The surface this antibody Fv covers on the bacterial ribosomal silencing factor RsfS runs from a helix rich in charged side chains, across a neighbouring strand, to a loop bearing a tyrosine and a glutamate.

The target sequence: MRLDEKLQIIKKIIEDKKGQDIKILDLRELSTVCDVFVICSVDIPLQARAIADEIDYQLSDRGEYPVSVEGYEGSEWLLMDYGDVVVHIFTHSARVFYDLDRLWADAPEFCLV

The starting Fv: VH: QVQLQESGPGLVKPSETLSLTCTVSGFSVGNMDWHWVRQAPGKGLEWLGVIYQSEDTDYNTPFTSRLTISVDTSKNQFSLKLSSVTAADTAVYYCARSSLIAFDHWGQGTLVTVSS VL: EIVLTQSPDFQSVTPKEKVTITCRASQSIDNYVHWYQQKPDQSPKLLIKHASRLQSGIPSRFSGSGSGTDFTLTINSLEAEDAATYYCQQSEEMPYTFGQGTKLEIK

Co-folded model of the target and the binder:
Amino acid sequence: MRLDEKLQIIKKIIEDKKGQDIKILDLRELSTVCDVFVICSVDIPLQARAIADEIDYQLSDRGEYPVSVEGYEGSEWLLMDYGDVVVHIFTHSARVFYDLDRLWADAPEFCLV
Amino acid sequence: QVQLQESGPGLVKPSETLSLTCTVSGFSVGNMDWHWVRQAPGKGLEWLGVIYQSEDTDYNTPFTSRLTISVDTSKNQFSLKLSSVTAADTAVYYCARSSLIAFDHWGQGTLVTVSS
Amino acid sequence: EIVLTQSPDFQSVTPKEKVTITCRASQSIDNYVHWYQQKPDQSPKLLIKHASRLQSGIPSRFSGSGSGTDFTLTINSLEAEDAATYYCQQSEEMPYTFGQGTKLEIK
């Protein structure tokens, strides 16, 4: 699956599930492990799980499976690693506390149409 | 292509420790959550516990004092030890992977009989 | 701990018929119910996750529905290979628990 197609699917799912403050960070010049972070915020852990479930459903329908899923049960910081893309779903308080935005402040934002 | 295979003794004496290993191929054991589930002959399925990517564990209540689940990432394996076994622990033991808390891959199962 | 009660315990069915198996939870489990098929001398196989999501590679004749406490597995047109025992399982809270199973046989 093409990177931009995968990102469009993920972004639309987050938007449809009312995820907030979506950032798509291009790491291709900064990291050798993955190409892109997708970061969003949710109000409650149940919303994070709903987003993760729909991402898993739609990507698996197209033969894309996660390499790793972390934090699903607690869902304060839910991580889905697809190799090229890593999706981070935070509660608002967890996003402030872990502050990935600041850790990767030098990463350019990935532009989607 | 993700495959799980249980191995270990099929016969264990009462009061001894049941020890099983699940060998994972086609996927890194360090990247998902891994479970043990058992099924007594002619009975239903019973969840025993999980080991997370962090190597933290959670065990079903009756087993908290007897059960140890561990992982060896260098061998791509995870293991079960159940101490002080009785005839009630006779079952087919399955290892399983969870993704988003559904058990999407299972081993073939191994029968362990607890008998003198 | 959450008890899952399946109905029926056993059903003898004719090919091409629609089969419905129910799972009732002792408390709300939202949509965190999963359905497994187990054929004799085989390990369980995931069919449906999160109440209604068909697992990749599972035939579309299988479907799941429900939320809260009442869940249903449906086989829309039974095939002979569907003879098996079916289990629901909840993952809303630990300990994870399974229903007692529903055995389907072909007439």
């Amino acid at each position: 699956m093409r990177l931009d197609e995968k990102l469009q699917i993920i972004k639309k799912i987050i938007e449809d599930k009312k995820g907030q403050d979506i950032k798509i960070l291009d790491l291709r010049e900064l990291s050798t492990v993955c190409d892109v972070f997708v970061i969003c915020s949710v109000d409650i852990p149940l919303q994070a799980r709903a987003i993760a479930d729909e991402i898993d459903y739609q990507l698996s329908d197209r033969g894309e499976y996660p390499v790793s899923v972390e934090g699903y049960e607690g869902s304060e910081w839910l991580l889905m690693d697809y190799g090229d893309v890593v999706v981070h779903i935070f509660t608002h308080s967890a996003r402030v506390f872990y502050d990935l935005d600041r850790l990767w402040a030098d990463a350019p934002e990935f532009c989607l149409v | 292509q993700v495959q799980l295979q249980e191995s270990g003794p099929g016969l264990v004496k009462p009061s001894e420790t049941l020890s099983l290993t699940c060998t994972v191929s086609g996927f890194s054991v360090g990247n998902m959550d891994w479970h043990w589930v058992r099924q007594a002959p002619g009975k239903g399925l019973e969840w025993l516990g999980v080991i997370y990517q962090s190597e933290d564990t959670d065990y079903n209540t009756p087993f908290t004092s007897r059960l140890t689940i561990s992982v060896d990432t260098s061998k791509n394996q995870f293991s079960l030890k159940l101490s002080s076994v009785t005839a009630a622990d006779t079952a087919v033991y399955y290892c399983a992977r969870s993704s988003l808390i559904a058990f999407d891959h299972w081993g073939q199962g191994t029968l362990v009989t607890v008998s003198s | 701990e959450i008890v899952l009660t399946q109905s029926p315990d056993f059903q003898s069915v004719t090919p091409k018929e629609k089969v419905t198996i129910t799972c009732r939870a002792s408390q709300s489990i939202d949509n965190y119910v999963h359905w497994y098929q187990q054929k004799p001398d085989q390990s369980p196989k995931l069919l449906i996750k999160h109440a209604s999501r068909l697992q990749s590679g599972i035939p579309s004749r299988f479907s799941g529905s429900g939320s809260g406490t009442d869940f249903t597995l449906t086989i829309n047109s039974l095939e002979a290979e569907d003879a098996a025992t079916y289990y629901c399982q909840q993952s809303e809270e630990m300990p994870y628990t399974f229903g007692q199973g529903t055995k389907l046989e072909i007439k």

All structures and effects here come from computation, and none has been measured in an experiment. Binder residues are marked HC (heavy chain) or LC (light chain) and numbered sequentially along each chain; unmarked residues belong to the target. Each mutant is made from, and compared with, the best design so far, the incumbent.

## LC positions 32 and 92

What does LC Y32Q + E92L do to the starting design? The pair is expected to enhance affinity and becomes the incumbent. In CDR-L1, LC Tyr32 hydrogen-bonds to Arg49 and lies against Arg49 and Tyr72, whereas glutamine hydrogen-bonds to both and to Asp53. In CDR-L3, LC Glu92 has no steady partner, and leucine only grazes Leu46 and Arg49.

Nearby, LC His50 gains hydrogen bonds to Asp53 and Tyr72, and the LC Ser91 backbone gains one to Arg49, while those from HC Asn31 to Ser68 and LC Tyr96 to Glu73 disappear. The richer polar network may explain the gain, but neither mutation can be credited alone.

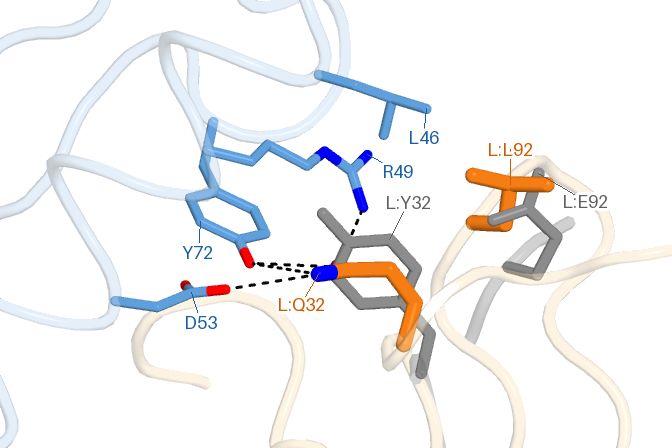
LC Y32Q + E92L near Leu46, Arg49, Asp53 and Tyr72, with old side chains gray, new ones orange and target residues blue. Throughout, dashed lines are the polar contacts of just the one model drawn; the text goes by what most predictions agree on, which may be fewer bonds.

## HC position 101

Does moving a side-chain branch matter, as in HC I101L? Predicted binding is essentially unchanged, so the incumbent stays. Either residue at this CDR-H3 position rests against Tyr72 and Glu73, although the mutant loses the contact of LC Met94 with Glu73. The exact shape seems to matter little.

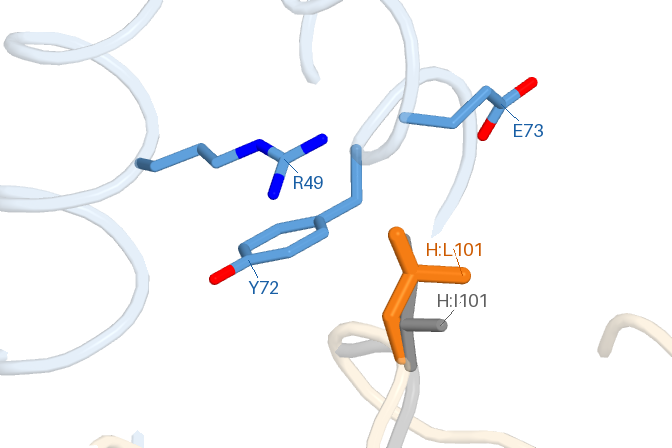
HC I101L beside Arg49, Tyr72 and Glu73.

## HC position 32

Can a small amide replace methionine in CDR-H1? HC M32N is predicted to bind far worse. HC Met32 lies across Pro66, Ser68 and Val69, and the shorter, polar asparagine probably cannot cover that patch. The mutant has no reliably modelled position on the target, so its own contacts are unknown.

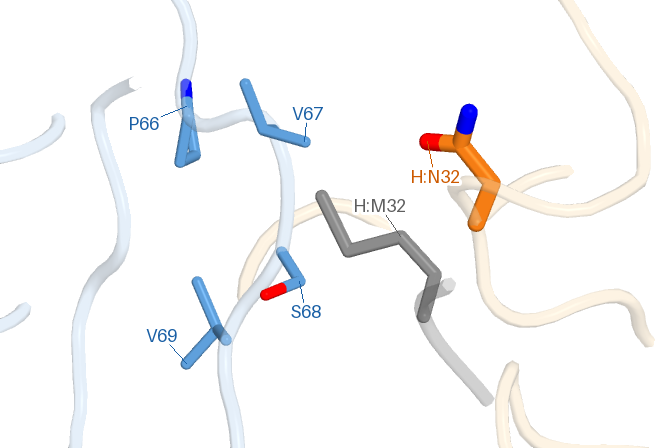
HC M32N with Pro66, Val67, Ser68 and Val69.

## HC position 100

How does the same amide fare in CDR-H3, as HC L100N? The calculation strongly disfavors it. HC Leu100 bridges helix, strand and loop, touching Ala52, Asp53, Asp56, Val69 and Tyr72. No trustworthy complex emerges for the mutant. Asparagine has a similar outline, but burying it presumably costs hydrogen bonds to water that this site does not repay.

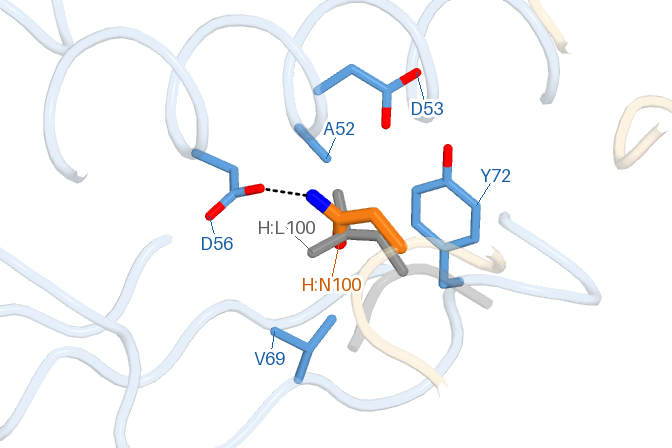
HC L100N among Ala52, Asp53, Asp56, Val69 and Tyr72.

## LC position 91

What would you expect from LC S91P in CDR-L3? Predicted binding is sharply reduced. LC Ser91 holds Arg49 through its backbone, and proline, which restricts backbone geometry, may distort that part of the loop. The mutant's placement is too uncertain to check this.

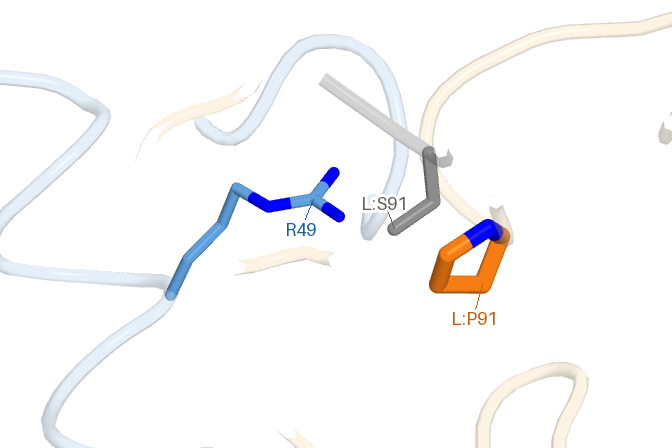
LC S91P next to Arg49.

## A ring at HC 32

Would the imidazole ring of HC M32H suit the methionine's site? This mutant is predicted to bind much worse, and it finds no convincing fit. Taken with asparagine, histidine suggests that the patch at Pro66, Ser68 and Val69 prefers a flexible, nonpolar partner.

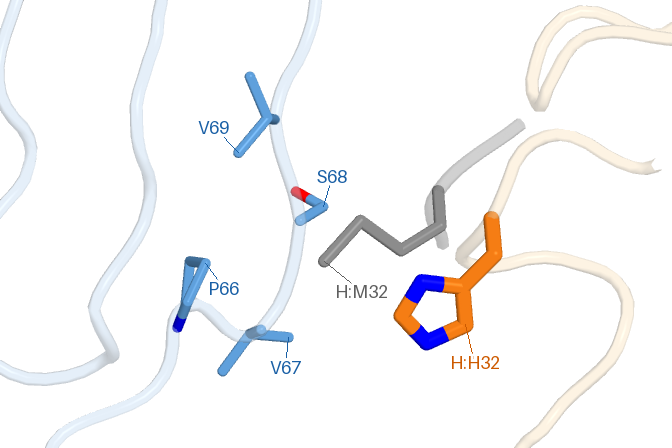
HC M32H facing Pro66, Val67, Ser68 and Val69.

## LC positions 49 and 92

What happens with two threonines, LC K49T + L92T? They are expected to reduce affinity greatly. The framework residue LC Lys49 forms a salt bridge with Asp56, which a short, neutral threonine cannot make, while LC Leu92 merely brushes Leu46 and Arg49. Losing the charge is the likelier cause, but the mutations come together and the resulting complex is uncertain.

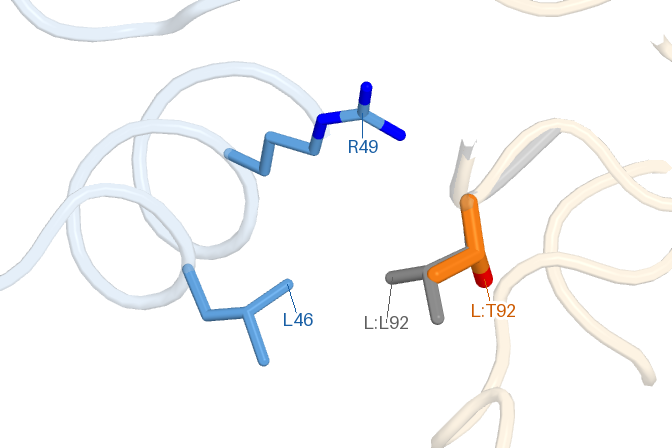
LC L92T near Leu46 and Arg49, with the mutant laid onto the incumbent's pose.

## HC 27 and LC 92

And if we add a hydroxyl and shorten a leucine, with HC F27Y + LC L92V? The pair is heavily disfavored by the calculation. In the incumbent, HC Phe27 of CDR-H1 hardly reaches Val67, and LC Leu92 is just as marginal at Leu46 and Arg49. These light contacts do not explain the loss, and the mutant offers no dependable structure.

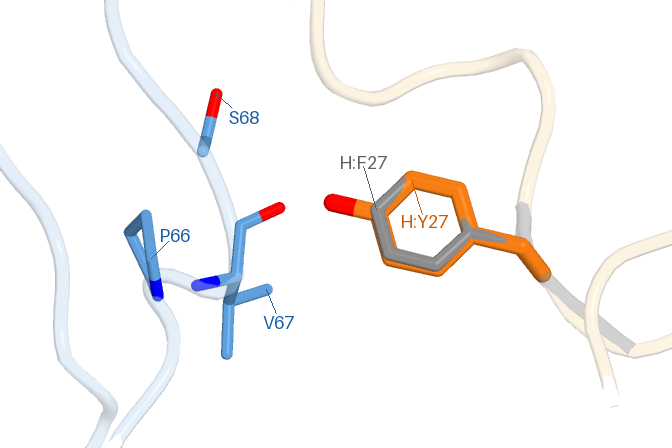
HC F27Y near Pro66, Val67 and Ser68, superimposed on the incumbent's pose.

## LC position 53

Can a ring take over from arginine in CDR-L2? With LC R53F, predicted binding is greatly reduced, and no clear binding mode emerges. LC Arg53 both pairs with Glu54 and leans on Tyr57. Phenylalanine might manage the packing but cannot form the salt bridge, so the charge probably matters.

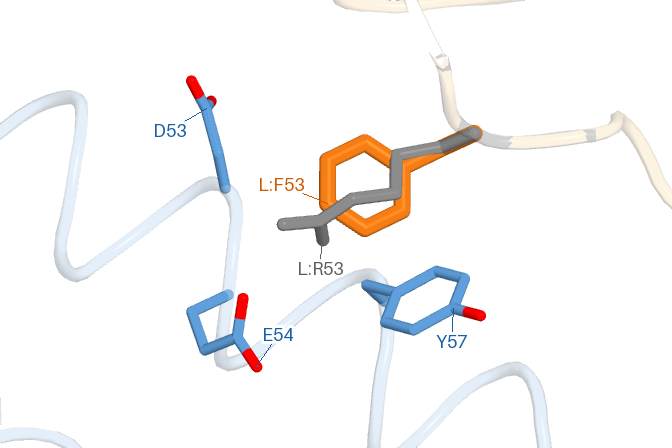
LC R53F near Asp53, Glu54 and Tyr57, overlaid on the incumbent's pose.

## HC position 99

What does a larger, nonpolar side chain do in HC S99L? Predicted binding is improved, and this mutant becomes the incumbent. HC Ser99 in CDR-H3 only skims Pro66 and Val69, whereas leucine settles against both. Covering these nonpolar residues apparently outweighs the lost contacts of HC Met32 with Val69 and HC Leu100 with Ala52, and the lost hydrogen bond from HC Gln53 to Ser68.

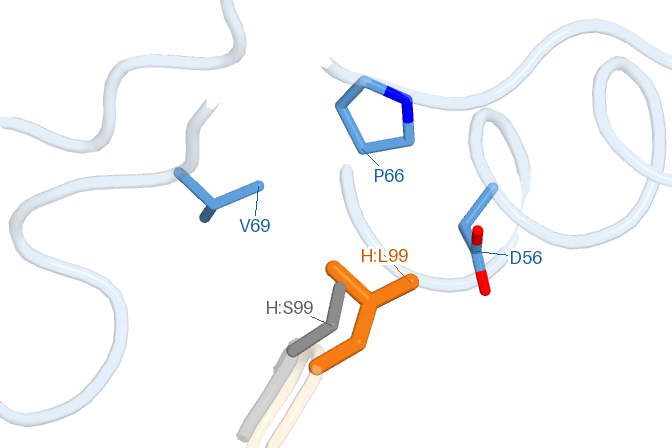
HC S99L with Asp56, Pro66 and Val69.

## HC 100 and LC 54

How about HC L100F + LC L54I, which keeps both positions hydrophobic? It is predicted to bind far worse. HC Phe100 reaches Met80 but gives up Asp53, and in CDR-L2 LC Ile54 loses leucine's faint touch on Tyr57. HC Asn31 and HC Gln53 gain hydrogen bonds to Ser68, yet HC Met32 and HC Leu99 leave Pro66, and HC Asn31 leaves Val67. The ring may displace its neighbours, though this pair cannot isolate its effect.

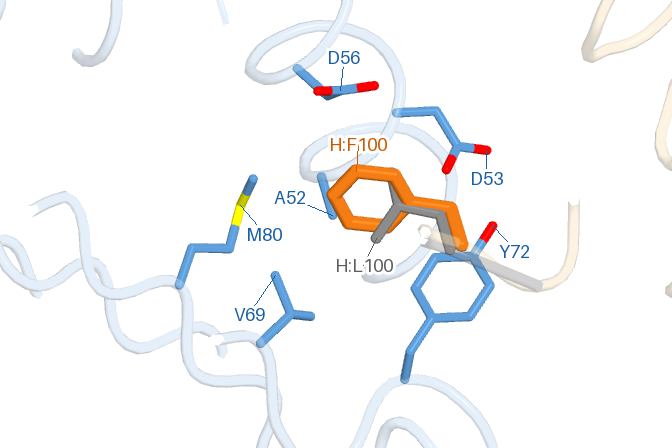
HC L100F among Ala52, Asp53, Asp56, Val69, Tyr72 and Met80.

## Tyrosine at HC 100

Does HC L100Y, made alone and carrying a hydroxyl, behave differently? It too is expected to reduce affinity steeply. Tyrosine hydrogen-bonds to Asp56 and trades Asp53 for Met80, while HC Met32 loses Pro66 and Ser68 and HC Leu99 loses Pro66. Both aromatic mutants thus give up packing on Pro66, suggesting that a ring is too bulky here, even with an added hydrogen bond.

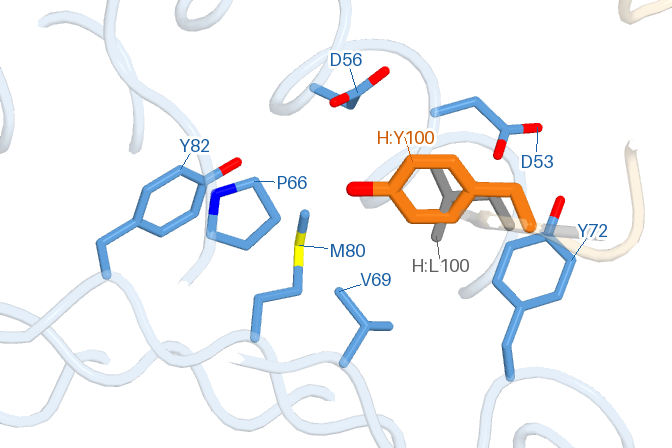
HC L100Y with Asp53, Asp56, Pro66, Val69, Tyr72, Met80 and Tyr82.

## HC position 31

What does one extra methylene do in HC N31Q? Predicted binding stays about the same, and the incumbent is kept. The CDR-H1 side chain shifts its packing from Val67 to Ser68, seemingly an even exchange.

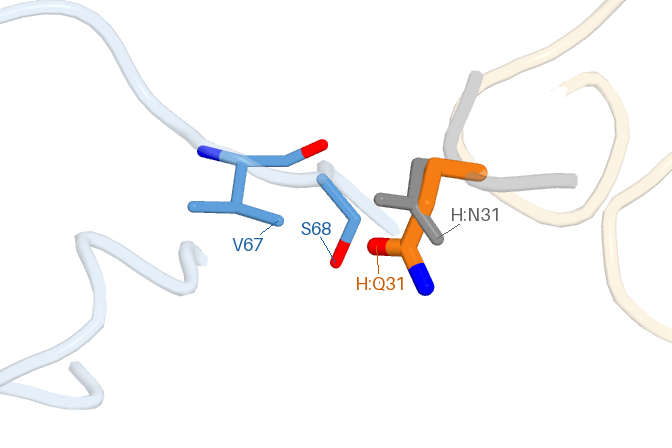
HC N31Q beside Val67 and Ser68.

## HC 31 and LC 91

How do two aromatic residues fare, in HC N31Y + LC S91W? The calculation disfavors them by a wide margin and cannot place the Fv with confidence. In the incumbent, HC Asn31 touches Val67 and the LC Ser91 backbone bonds to Arg49. Crowding at either site is plausible, and we cannot tell which mutation is responsible.

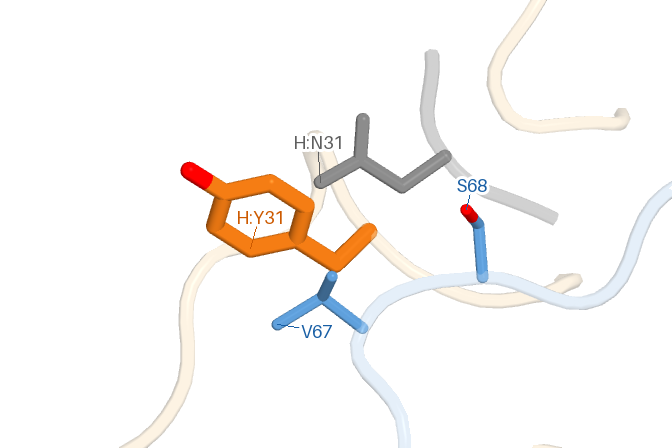
HC N31Y beside Val67 and Ser68.

## Glycine at HC 101

What if the side chain goes altogether, as in HC I101G? This mutant is predicted to bind better and takes over as the incumbent. HC Ile101 lies against Tyr72 and Glu73, while glycine scarcely meets Tyr72, and HC Leu100 also loses its packing on Asp53 and Val69.

In return, HC Asp33 no longer sits close to the like-charged Glu73, HC Phe27 rests on Val67, and HC Asn31 hydrogen-bonds to the Val67 backbone and, through its own backbone, to Ser68. Glycine may let the heavy chain reseat, easing repulsion and engaging the strand. Leucine retains isoleucine's bulk, which could be why it changes so little.

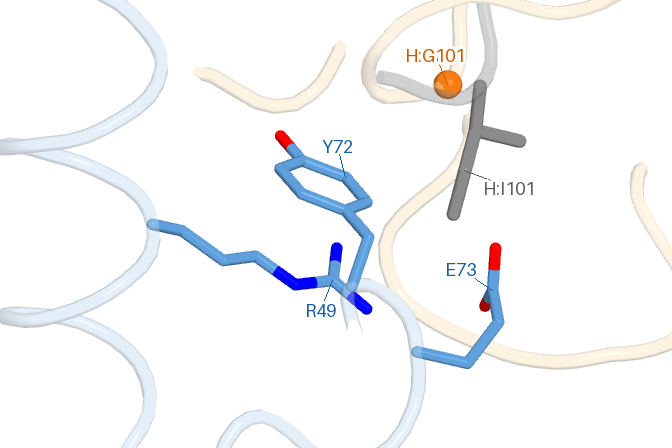
HC I101G near Arg49, Tyr72 and Glu73.

## Tyrosine at LC 92

Does a ring suit CDR-L3 in LC L92Y? Predicted binding is much reduced. In the present incumbent, the LC Leu92 backbone hydrogen-bonds to Arg49. Tyrosine keeps only a glancing contact there, and LC Asp30 comes away from Leu46, although HC Leu100 regains Val69. The larger side chain probably shifts the loop, so even a backbone bond can depend on the choice of residue.

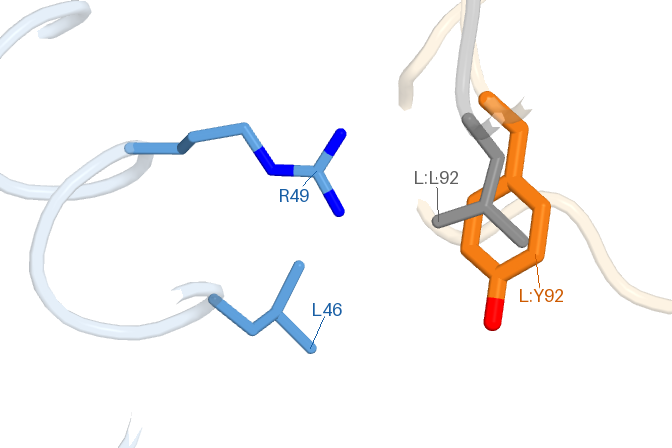
LC L92Y with Leu46 and Arg49.

## What the target asks of a binder

The best design overall carries LC Y32Q + E92L and HC S99L + I101G. It is predicted to bind far better than the start, with a confidently modelled interface.

Its sequence: VH: QVQLQESGPGLVKPSETLSLTCTVSGFSVGNMDWHWVRQAPGKGLEWLGVIYQSEDTDYNTPFTSRLTISVDTSKNQFSLKLSSVTAADTAVYYCARSLLGAFDHWGQGTLVTVSS VL: EIVLTQSPDFQSVTPKEKVTITCRASQSIDNQVHWYQQKPDQSPKLLIKHASRLQSGIPSRFSGSGSGTDFTLTINSLEAEDAATYYCQQSLEMPYTFGQGTKLEIK

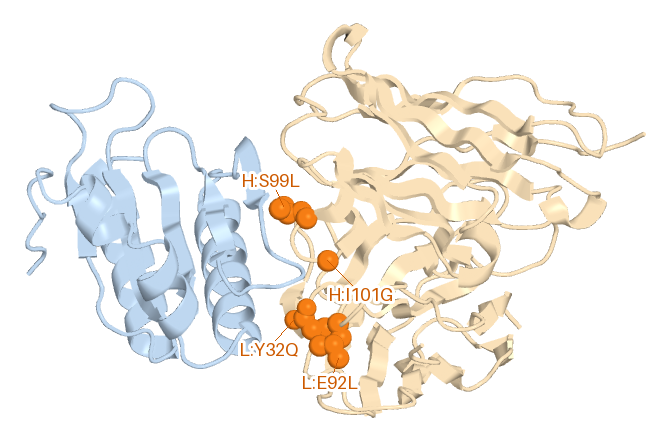
The whole final complex, with the target pale blue, the binder pale orange and side chains that differ from the start as orange spheres.

Across the strand and towards the helix, the predictions favor nonpolar side chains without rings: HC Met32 on Ser68 and Val69, HC Leu99 on Val69, and HC Leu100 between Ala52, Asp56 and Tyr72. Beside them, glycine is preferred at HC 101. HC Asn31 and HC Gln53 hydrogen-bond along the strand, and LC Tyr96 does so with Glu73.

Along the helix, they favor complementary charges and hydrogen bonds: LC Lys49 opposite Asp56, LC Arg53 opposite Glu54, and LC Gln32 joining the backbones of LC Ser91 and LC Leu92 around Arg49.

They argue against polar replacements at HC 32, an amide or a ring at HC 100, proline at LC 91, tyrosine at LC 92, and removing the positive charges that face the helix.